Scientist: The target is a ParB/Sulfiredoxin domain-containing protein, and the site spans a helical surface and the strands and loops beside it.

The target sequence is: MANPSIQLLAVSYLEPNPFQPRNKIAEADILELADSIKQFGVLEPLVVANTPAGYQIIAGERRWRAAKIAGLSEVPVIIKKTSPREMLEIALIENVQRTNLSAIERAQAFQQLQRDFSFSVADIARRISKSSSYVSNTLKLLTLPDAIKDGLLGGSISEGHARAISGILDEPTMVAVYKRILKENASVRRAEELARHAKEESGDPKFRTSPGVYAIDNSKLKHWEKTLQRMLAAKSKLKLVRTDRQTKISITLKGDVDQTQKDLEKIMSIIESQTE

The starting minibinder is: SSEKLLEELEKEYPNYYIEMYELWVEYEPPEELLEKYRKVYKEFKKEMDKLIEEFKKNPTEENYEKTKEKQRKVFKEYMEKLKEILEKWQKEKQ

In silico complex, binder last:
Amino acid sequence: MANPSIQLLAVSYLEPNPFQPRNKIAEADILELADSIKQFGVLEPLVVANTPAGYQIIAGERRWRAAKIAGLSEVPVIIKKTSPREMLEIALIENVQRTNLSAIERAQAFQQLQRDFSFSVADIARRISKSSSYVSNTLKLLTLPDAIKDGLLGGSISEGHARAISGILDEPTMVAVYKRILKENASVRRAEELARHAKEESGDPKFRTSPGVYAIDNSKLKHWEKTLQRMLAAKSKLKLVRTDRQTKISITLKGDVDQTQKDLEKIMSIIESQTE
Amino acid sequence: SSEKLLEELEKEYPNYYIEMYELWVEYEPPEELLEKYRKVYKEFKKEMDKLIEEFKKNPTEENYEKTKEKQRKVFKEYMEKLKEILEKWQKEKQ
Repeated sequence: MANPSIQLLAVSYLEPNPFQPRNKIAEADILELADSIKQFGVLEPLVVANTPAGYQIIAGERRWRAAKIAGLSEVPVIIKKTSPREMLEIALIENVQRTNLSAIERAQAFQQLQRDFSFSVADIARRISKSSSYVSNTLKLLTLPDAIKDGLLGGSISEGHARAISGILDEPTMVAVYKRILKENASVRRAEELARHAKEESGDPKFRTSPGVYAIDNSKLKHWEKTLQRMLAAKSKLKLVRTDRQTKISITLKGDVDQTQKDLEKIMSIIESQTE
Repeated sequence: SSEKLLEELEKEYPNYYIEMYELWVEYEPPEELLEKYRKVYKEFKKEMDKLIEEFKKNPTEENYEKTKEKQRKVFKEYMEKLKEILEKWQKEKQ
């Protein structure tokens, strides 16, 4: 339950919102407001949050800047009481709405809301006043191979291009279409056509689920996993993630310390036997 | 342009604040620790503002990259200070 009361805080105790673009407001506009504030004071209280960084302005940054210029020592505020988790949520929601955020950065911010606050796609969409489709399509960008993400970040393709190819489940097919888009300098509409045709030729439903996995060959990976499970006493799991810059193989050994240590030493002894 | 380089340099600030808030949330410290935390935050902000003012004096692409690296080092140092405050409180809680 909020308990809002207006109180006076020193202008110097307030901090600007780090998530809002700086210098959006012309200096002349602030000087005009400052003249009004000199005469009448700040009539509408600022809204601030009490944070580890100080009293951060949620609403009223124009009034705060103008009050400083006008020479006021104090301004009326309402301190919004927030828990640490509520403040982080506010920061993440504000961050995701930044106009200078790339599509990938926005997707990462959406993903953090899901992980840290258990928000559904619908929850996020509601909070930012966007459709569920917008949120889900943005999140889908995180499943793109690193090369395509780099192309998006570097401006070689647009968000529209990335969205057009993100529905291609087969990674080799997706990369081939991406390369074709670059070669042709294809429009977004052309990229959509290329993606449609590639999906028809692909015909493989194996990759229609599971975003975030860049598997090279699932049958081979399963064979390797079974081989490990037969060789080791502990239950083992093999995971592979491939990007343009690296291939990461993860082996998880489930069991107590003694059993998993024996299995680890067995794996490492095999590797060591190959050094001659 | 120097204005665009400054905007790019400041793009990282929201991420620094989110990480500092995540650390605060992880420990869920009592309100009494806010004063110590704020002191460290004020020192961090002072150092970061100094780096920005130094960049403004000579806003080249070379100095942009150097300033980014210095900001990361300052941020890492102050994150360690914040964590130290929280860990000391956590020990006293036991």

How do they meet?

Colleague: The binder's first helix lays Ile18, Tyr21 and Val25 along a largely nonpolar patch that includes target Phe19, Leu88 and Leu92. Its second helix meets the target loop around Pro52. All structures and outcomes here are computed rather than measured, with each effect resting on how a structure prediction model rates the interface.

Scientist: Taking the best design so far as the parent each time, what does Tyr21→Pro + Tyr37→Phe do?

Colleague: The model finds that variant far less likely to bind. In the parent, Tyr21 lies against target Met87, Leu88 and Ala91 and hydrogen-bonds to Gln56, while Tyr37 touches target Pro52. The variant cannot be placed reliably. Proline may disrupt the first helix, though its effect isn't isolated.

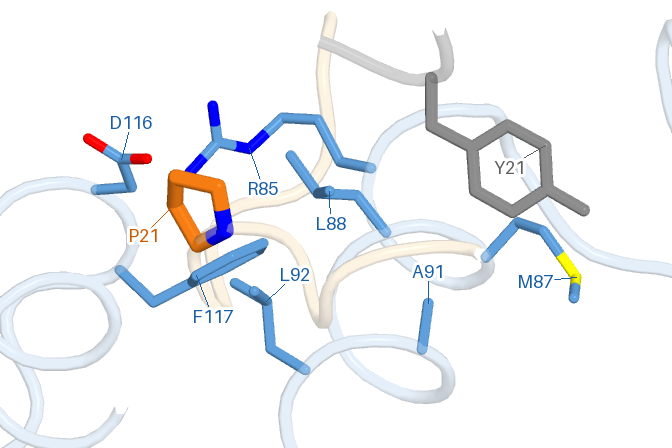
Tyr21→Pro is overlaid on the parent's pose near target Met87, Leu88 and Ala91, with the old side chain gray, the new one orange and target residues blue. Throughout, dashed lines are the polar contacts of just the one model drawn; the text counts only contacts that most of the models share.

Scientist: What about Leu34→Phe?

Colleague: It is more likely to bind, by the model, and becomes the parent. From the second helix, leucine reaches only target Pro52, whereas phenylalanine also meets Asn50 and Thr51. The broader ring probably covers that stretch more fully.

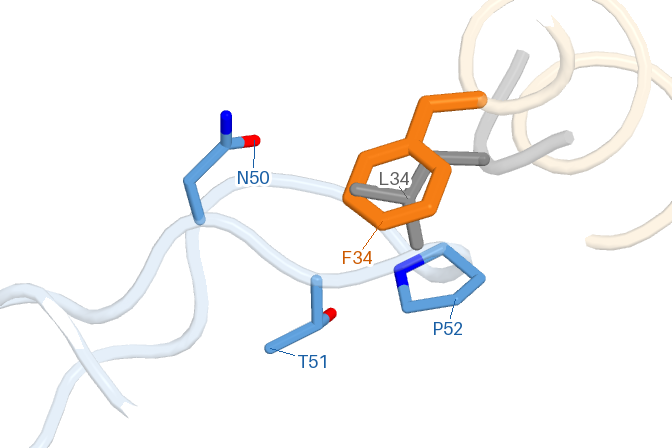
Leu34→Phe is shown beside target Asn50, Thr51 and Pro52.

Scientist: And Pro14→Gly + Tyr21→Glu + Phe34→Leu?

Colleague: Predicted binding becomes far less likely. The parent rests Pro14 on target Phe19 and Arg98, Tyr21 on the nonpolar patch and Phe34 on the loop, but the variant has no dependable pose. Burying a charge at 21 could be costly, glycine could loosen the helix, and leucine undoes the earlier gain.

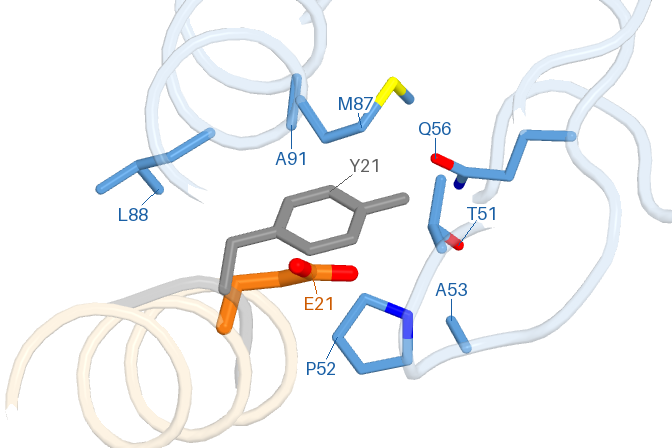
Tyr21→Glu appears with target Gln56, Met87, Leu88 and Ala91.

Scientist: How does Pro14→Ala + Tyr21→Leu + Glu22→Lys fare?

Colleague: The model rates it more likely to bind, so all three changes carry forward. Ala14 keeps target Phe19 but loses Arg98, and Leu21 keeps target Met87 and Leu88 but loses Ala91. Lys22 still touches target Leu88, giving up glutamate's hydrogen bond to Gln112 along with its like-charge approach to Asp116. Better helix formation or reduced repulsion might account for the gain.

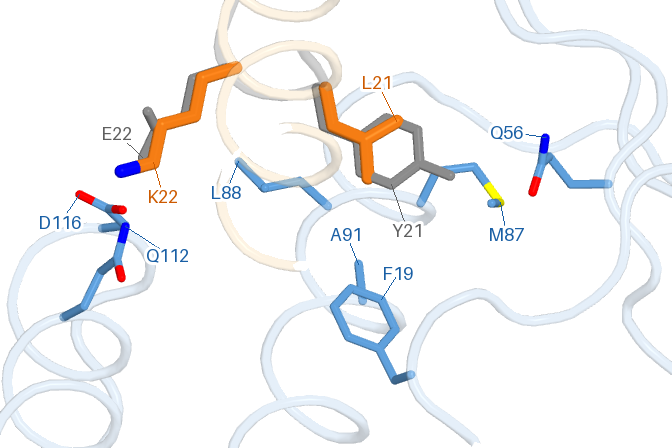
Tyr21→Leu + Glu22→Lys is drawn with target Met87, Leu88, Gln112 and Asp116.

Scientist: What happens with Ile18→Pro?

Colleague: Binding is less likely in the prediction. Ile18 nestles against target Phe19, Leu92 and Asn95, and proline retains only Leu92. It probably fills the space poorly, and it lacks the backbone NH that a helix uses for hydrogen bonding.

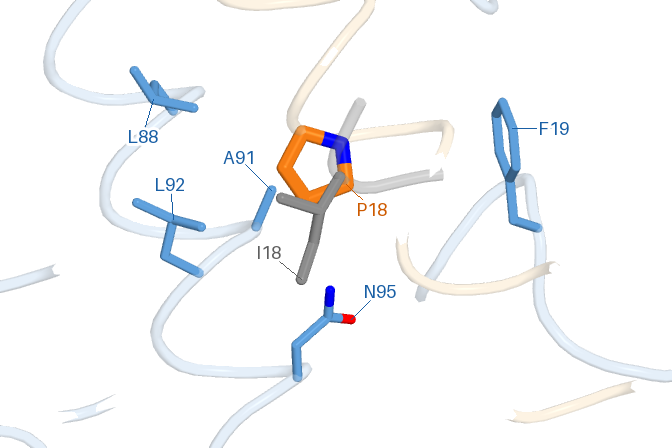
Ile18→Pro is shown near target Phe19, Leu92 and Asn95.

Scientist: And Glu26→Lys + Tyr41→Lys?

Colleague: This variant is modelled as more likely to bind and takes over as parent. Tyr41 leans on target Glu15 and Ala53, while Lys41 forms a salt bridge with Glu15 and a hydrogen bond to the Ala53 backbone. Binder Lys22 also gains a salt bridge to target Asp116. Position 26 has no lasting contact either way, so Lys41 is the likelier contributor, although the two aren't tested separately.

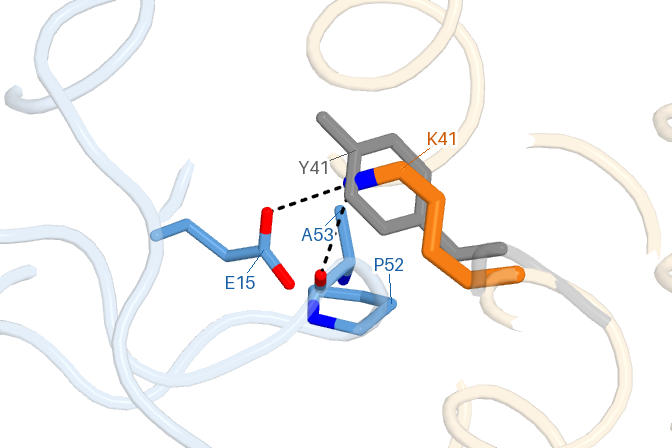
Tyr41→Lys appears beside target Glu15, Pro52 and Ala53.

Scientist: What comes of Asn15→Lys + Ile18→Ala?

Colleague: By the model, it is far less likely to bind. Asn15 only grazes target Arg98, and Lys15 holds no steady contact. Ala18 merely brushes target Phe19, Leu88 and Leu92, and binder Leu21 loses target Met87. Losing isoleucine's bulk is the more plausible cause.

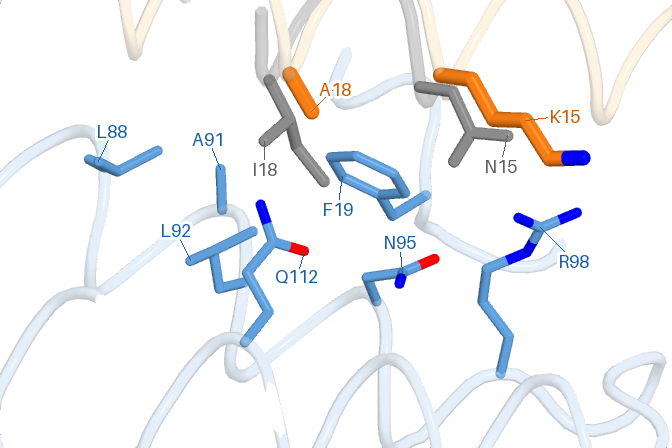
Asn15→Lys + Ile18→Ala is shown with target Phe19, Leu92, Asn95 and Arg98.

Scientist: What about Lys22→Glu alone?

Colleague: It is about as likely to bind, by the model, and the parent keeps lysine. Both residues touch target Leu88. Glutamate hydrogen-bonds to target Gln112 but replaces the Asp116 salt bridge with a like-charge pairing. Those effects may offset each other, or the bridge may matter little. Either reading weakens the idea that charge at 22 explains the earlier gain.

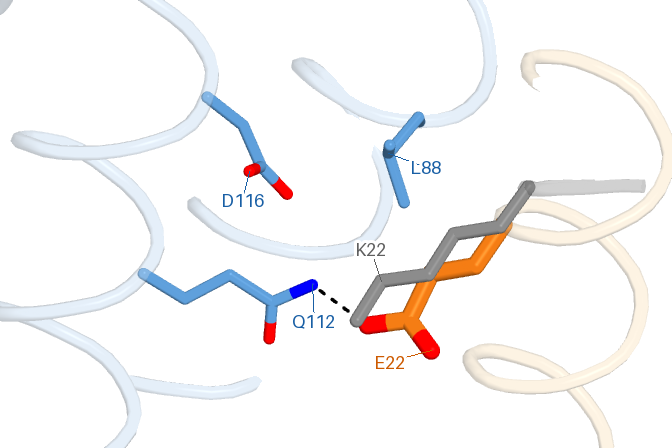
Lys22→Glu is drawn near target Leu88, Gln112 and Asp116.

Scientist: How about Tyr13→Asn + Tyr17→Phe + Ile18→Val?

Colleague: That combination is predicted to be less likely to bind. Asn13 skims target Pro18, where Tyr13 has no stable contact. Phe17 keeps tyrosine's contacts with target Pro18, Phe19, Gln56 and Ala91 and adds Met87, while Val18 loses target Asn95. The shorter side chain at 18 or the missing hydroxyl at 17 could be responsible.

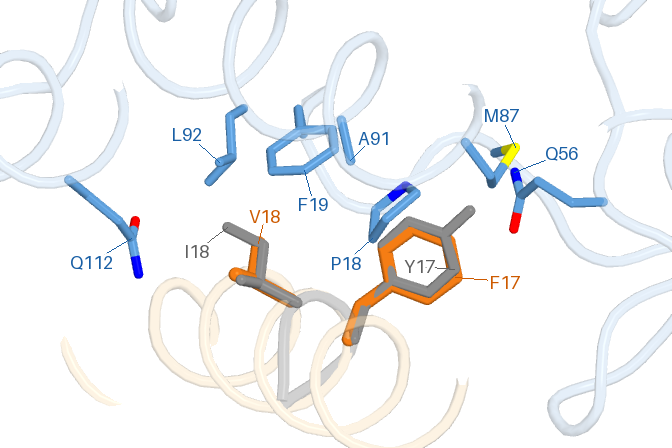
Tyr17→Phe + Ile18→Val appears with target Pro18, Phe19, Gln56 and Leu92.

Scientist: And Lys22→Phe + Glu28→Lys + Phe34→Gly?

Colleague: The model makes binding far less likely. In the parent, Lys22 meets target Leu88, Gln112 and Asp116, Glu28 just reaches target Pro84 from a binder loop, and Phe34 covers target Pro52. The variant's placement is too uncertain to read. Glycine removes a useful ring and may weaken the second helix, but the other changes could contribute.

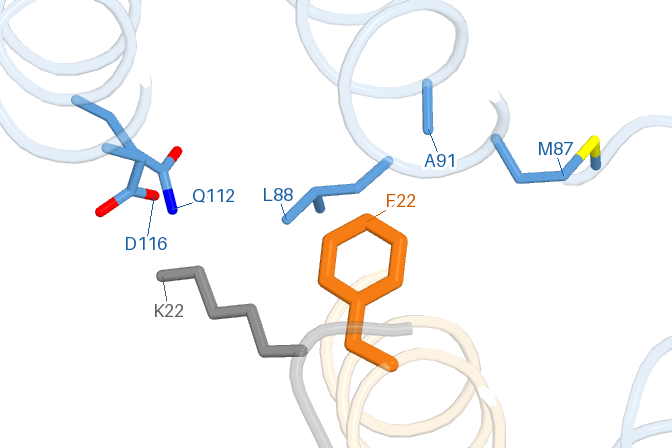
Lys22→Phe is overlaid on the parent's pose near target Leu88, Gln112 and Asp116.

Scientist: What does Ile18→Leu + Arg38→Gln do?

Colleague: It leaves the design less likely to bind, according to the model. Leu18 keeps isoleucine's partners and adds target Ala91. Arg38 hydrogen-bonds to target Asn50 and lies along Gly54 and Tyr55, whereas glutamine keeps only Gly54. Arginine's reach may matter, though leucine's different shape could also carry a cost.

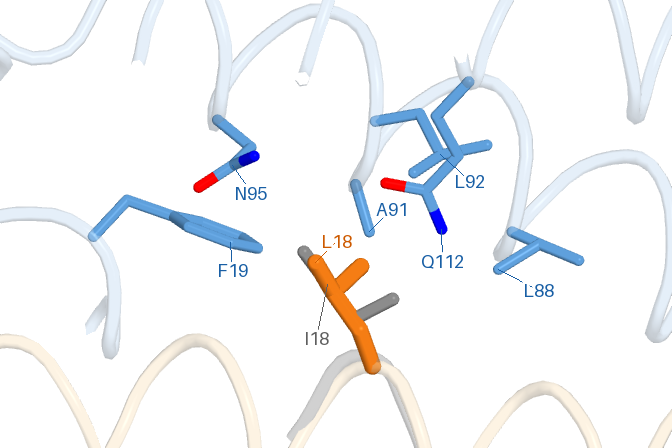
Ile18→Leu is shown among target Phe19, Ala91, Leu92 and Asn95.

Scientist: And Tyr17→Leu + Met20→Leu + Glu31→Ala?

Colleague: The prediction is that it is less likely to bind. Leu17 keeps target Pro18 and picks up Ala53, but loses Phe19, Gln56 and Ala91. Met20 rests on target Pro52 and Ala53, while Leu20 scarcely reaches Pro52. Position 31 grazes target Asn50 either way. The binder also shifts, perhaps because the leucines fit this surface less well.

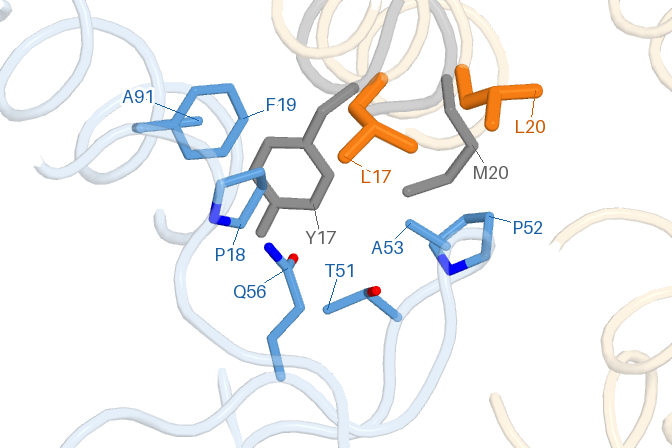
Tyr17→Leu + Met20→Leu is drawn with target Pro18, Phe19, Pro52 and Ala53.

Scientist: How does Tyr13→Leu + Tyr17→Phe + Arg38→Gly compare?

Colleague: Binding is again less likely, by the model. Neither residue at 13 holds a contact, and Phe17 adds target Ala53 and Met87, but Gly38 loses all of arginine's contacts. That suggests Arg38 is useful, though neither it nor the Tyr17 hydroxyl is tested alone.

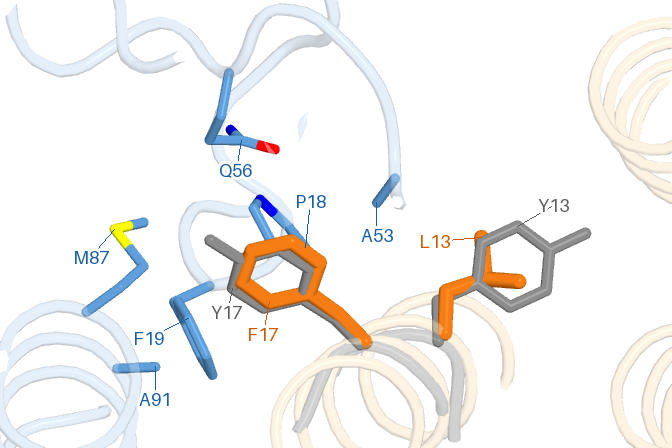
Tyr13→Leu + Tyr17→Phe appears with target Pro18, Phe19, Gln56 and Met87.

Scientist: What about Tyr37→Arg?

Colleague: The model judges it far less likely to bind. Tyrosine sits against target Pro52, while arginine instead hydrogen-bonds to the Thr51 backbone. Neighbouring binder Arg38 also loses target Gly54 and Tyr55. Aromatic rings pair well with proline, and the new bond apparently cannot replace that fit.

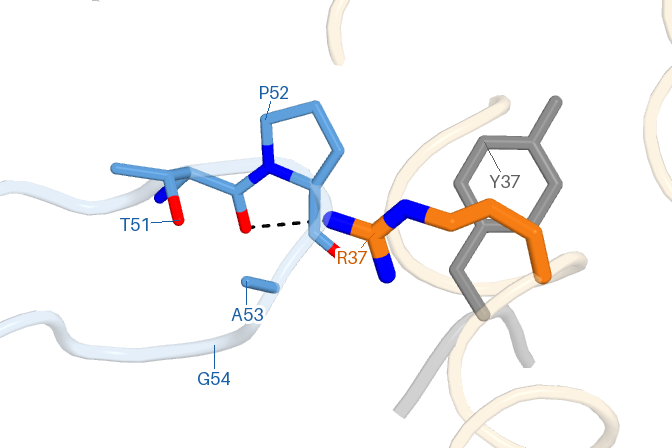
Tyr37→Arg is shown beside target Thr51, Pro52, Ala53 and Gly54.

Scientist: Which design is best overall?

Colleague: The one carrying Pro14→Ala + Tyr21→Leu + Glu22→Lys + Glu26→Lys + Leu34→Phe + Tyr41→Lys. By the model, it is far more likely to bind than the start, and its interface is confidently predicted.

Its sequence is: SSEKLLEELEKEYANYYIEMLKLWVKYEPPEELFEKYRKVKKEFKKEMDKLIEEFKKNPTEENYEKTKEKQRKVFKEYMEKLKEILEKWQKEKQ

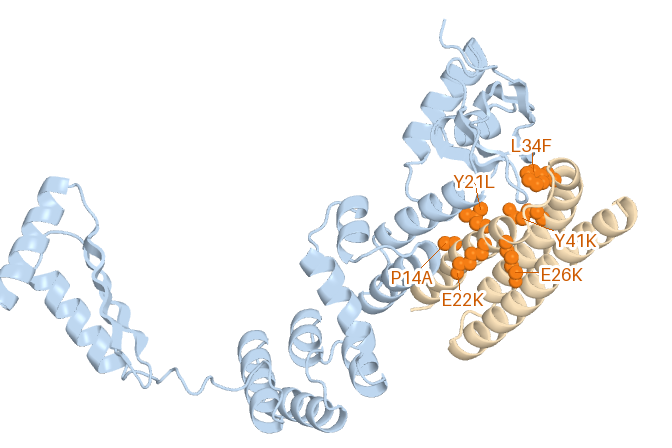
The whole complex shows the target in pale blue, the binder in pale orange and side chains that differ from the start as orange spheres.

Scientist: So what does this target want from a binder?

Colleague: The predictions favor a first helix with a nonpolar face: Ile18 against target Phe19 and Leu92, and Leu21 against target Met87 and Leu88. Alanine at 14, tyrosine at 17 and methionine at 20 fit too, though they, like Leu21, are judged only in combinations. Binder Trp24 and Val25 extend that face but are never varied, and position 22 accepts either charge.

On the second helix, the predictions favor aromatic rings at 34 and 37 around target Pro52. Less certainly, they favor arginine at 38 reaching target Asn50 and lysine at 41 pairing with target Glu15. They argue against proline at 18 and arginine at 37 and, from combined changes, against proline or glutamate at 21 and smaller side chains at 18 or 38.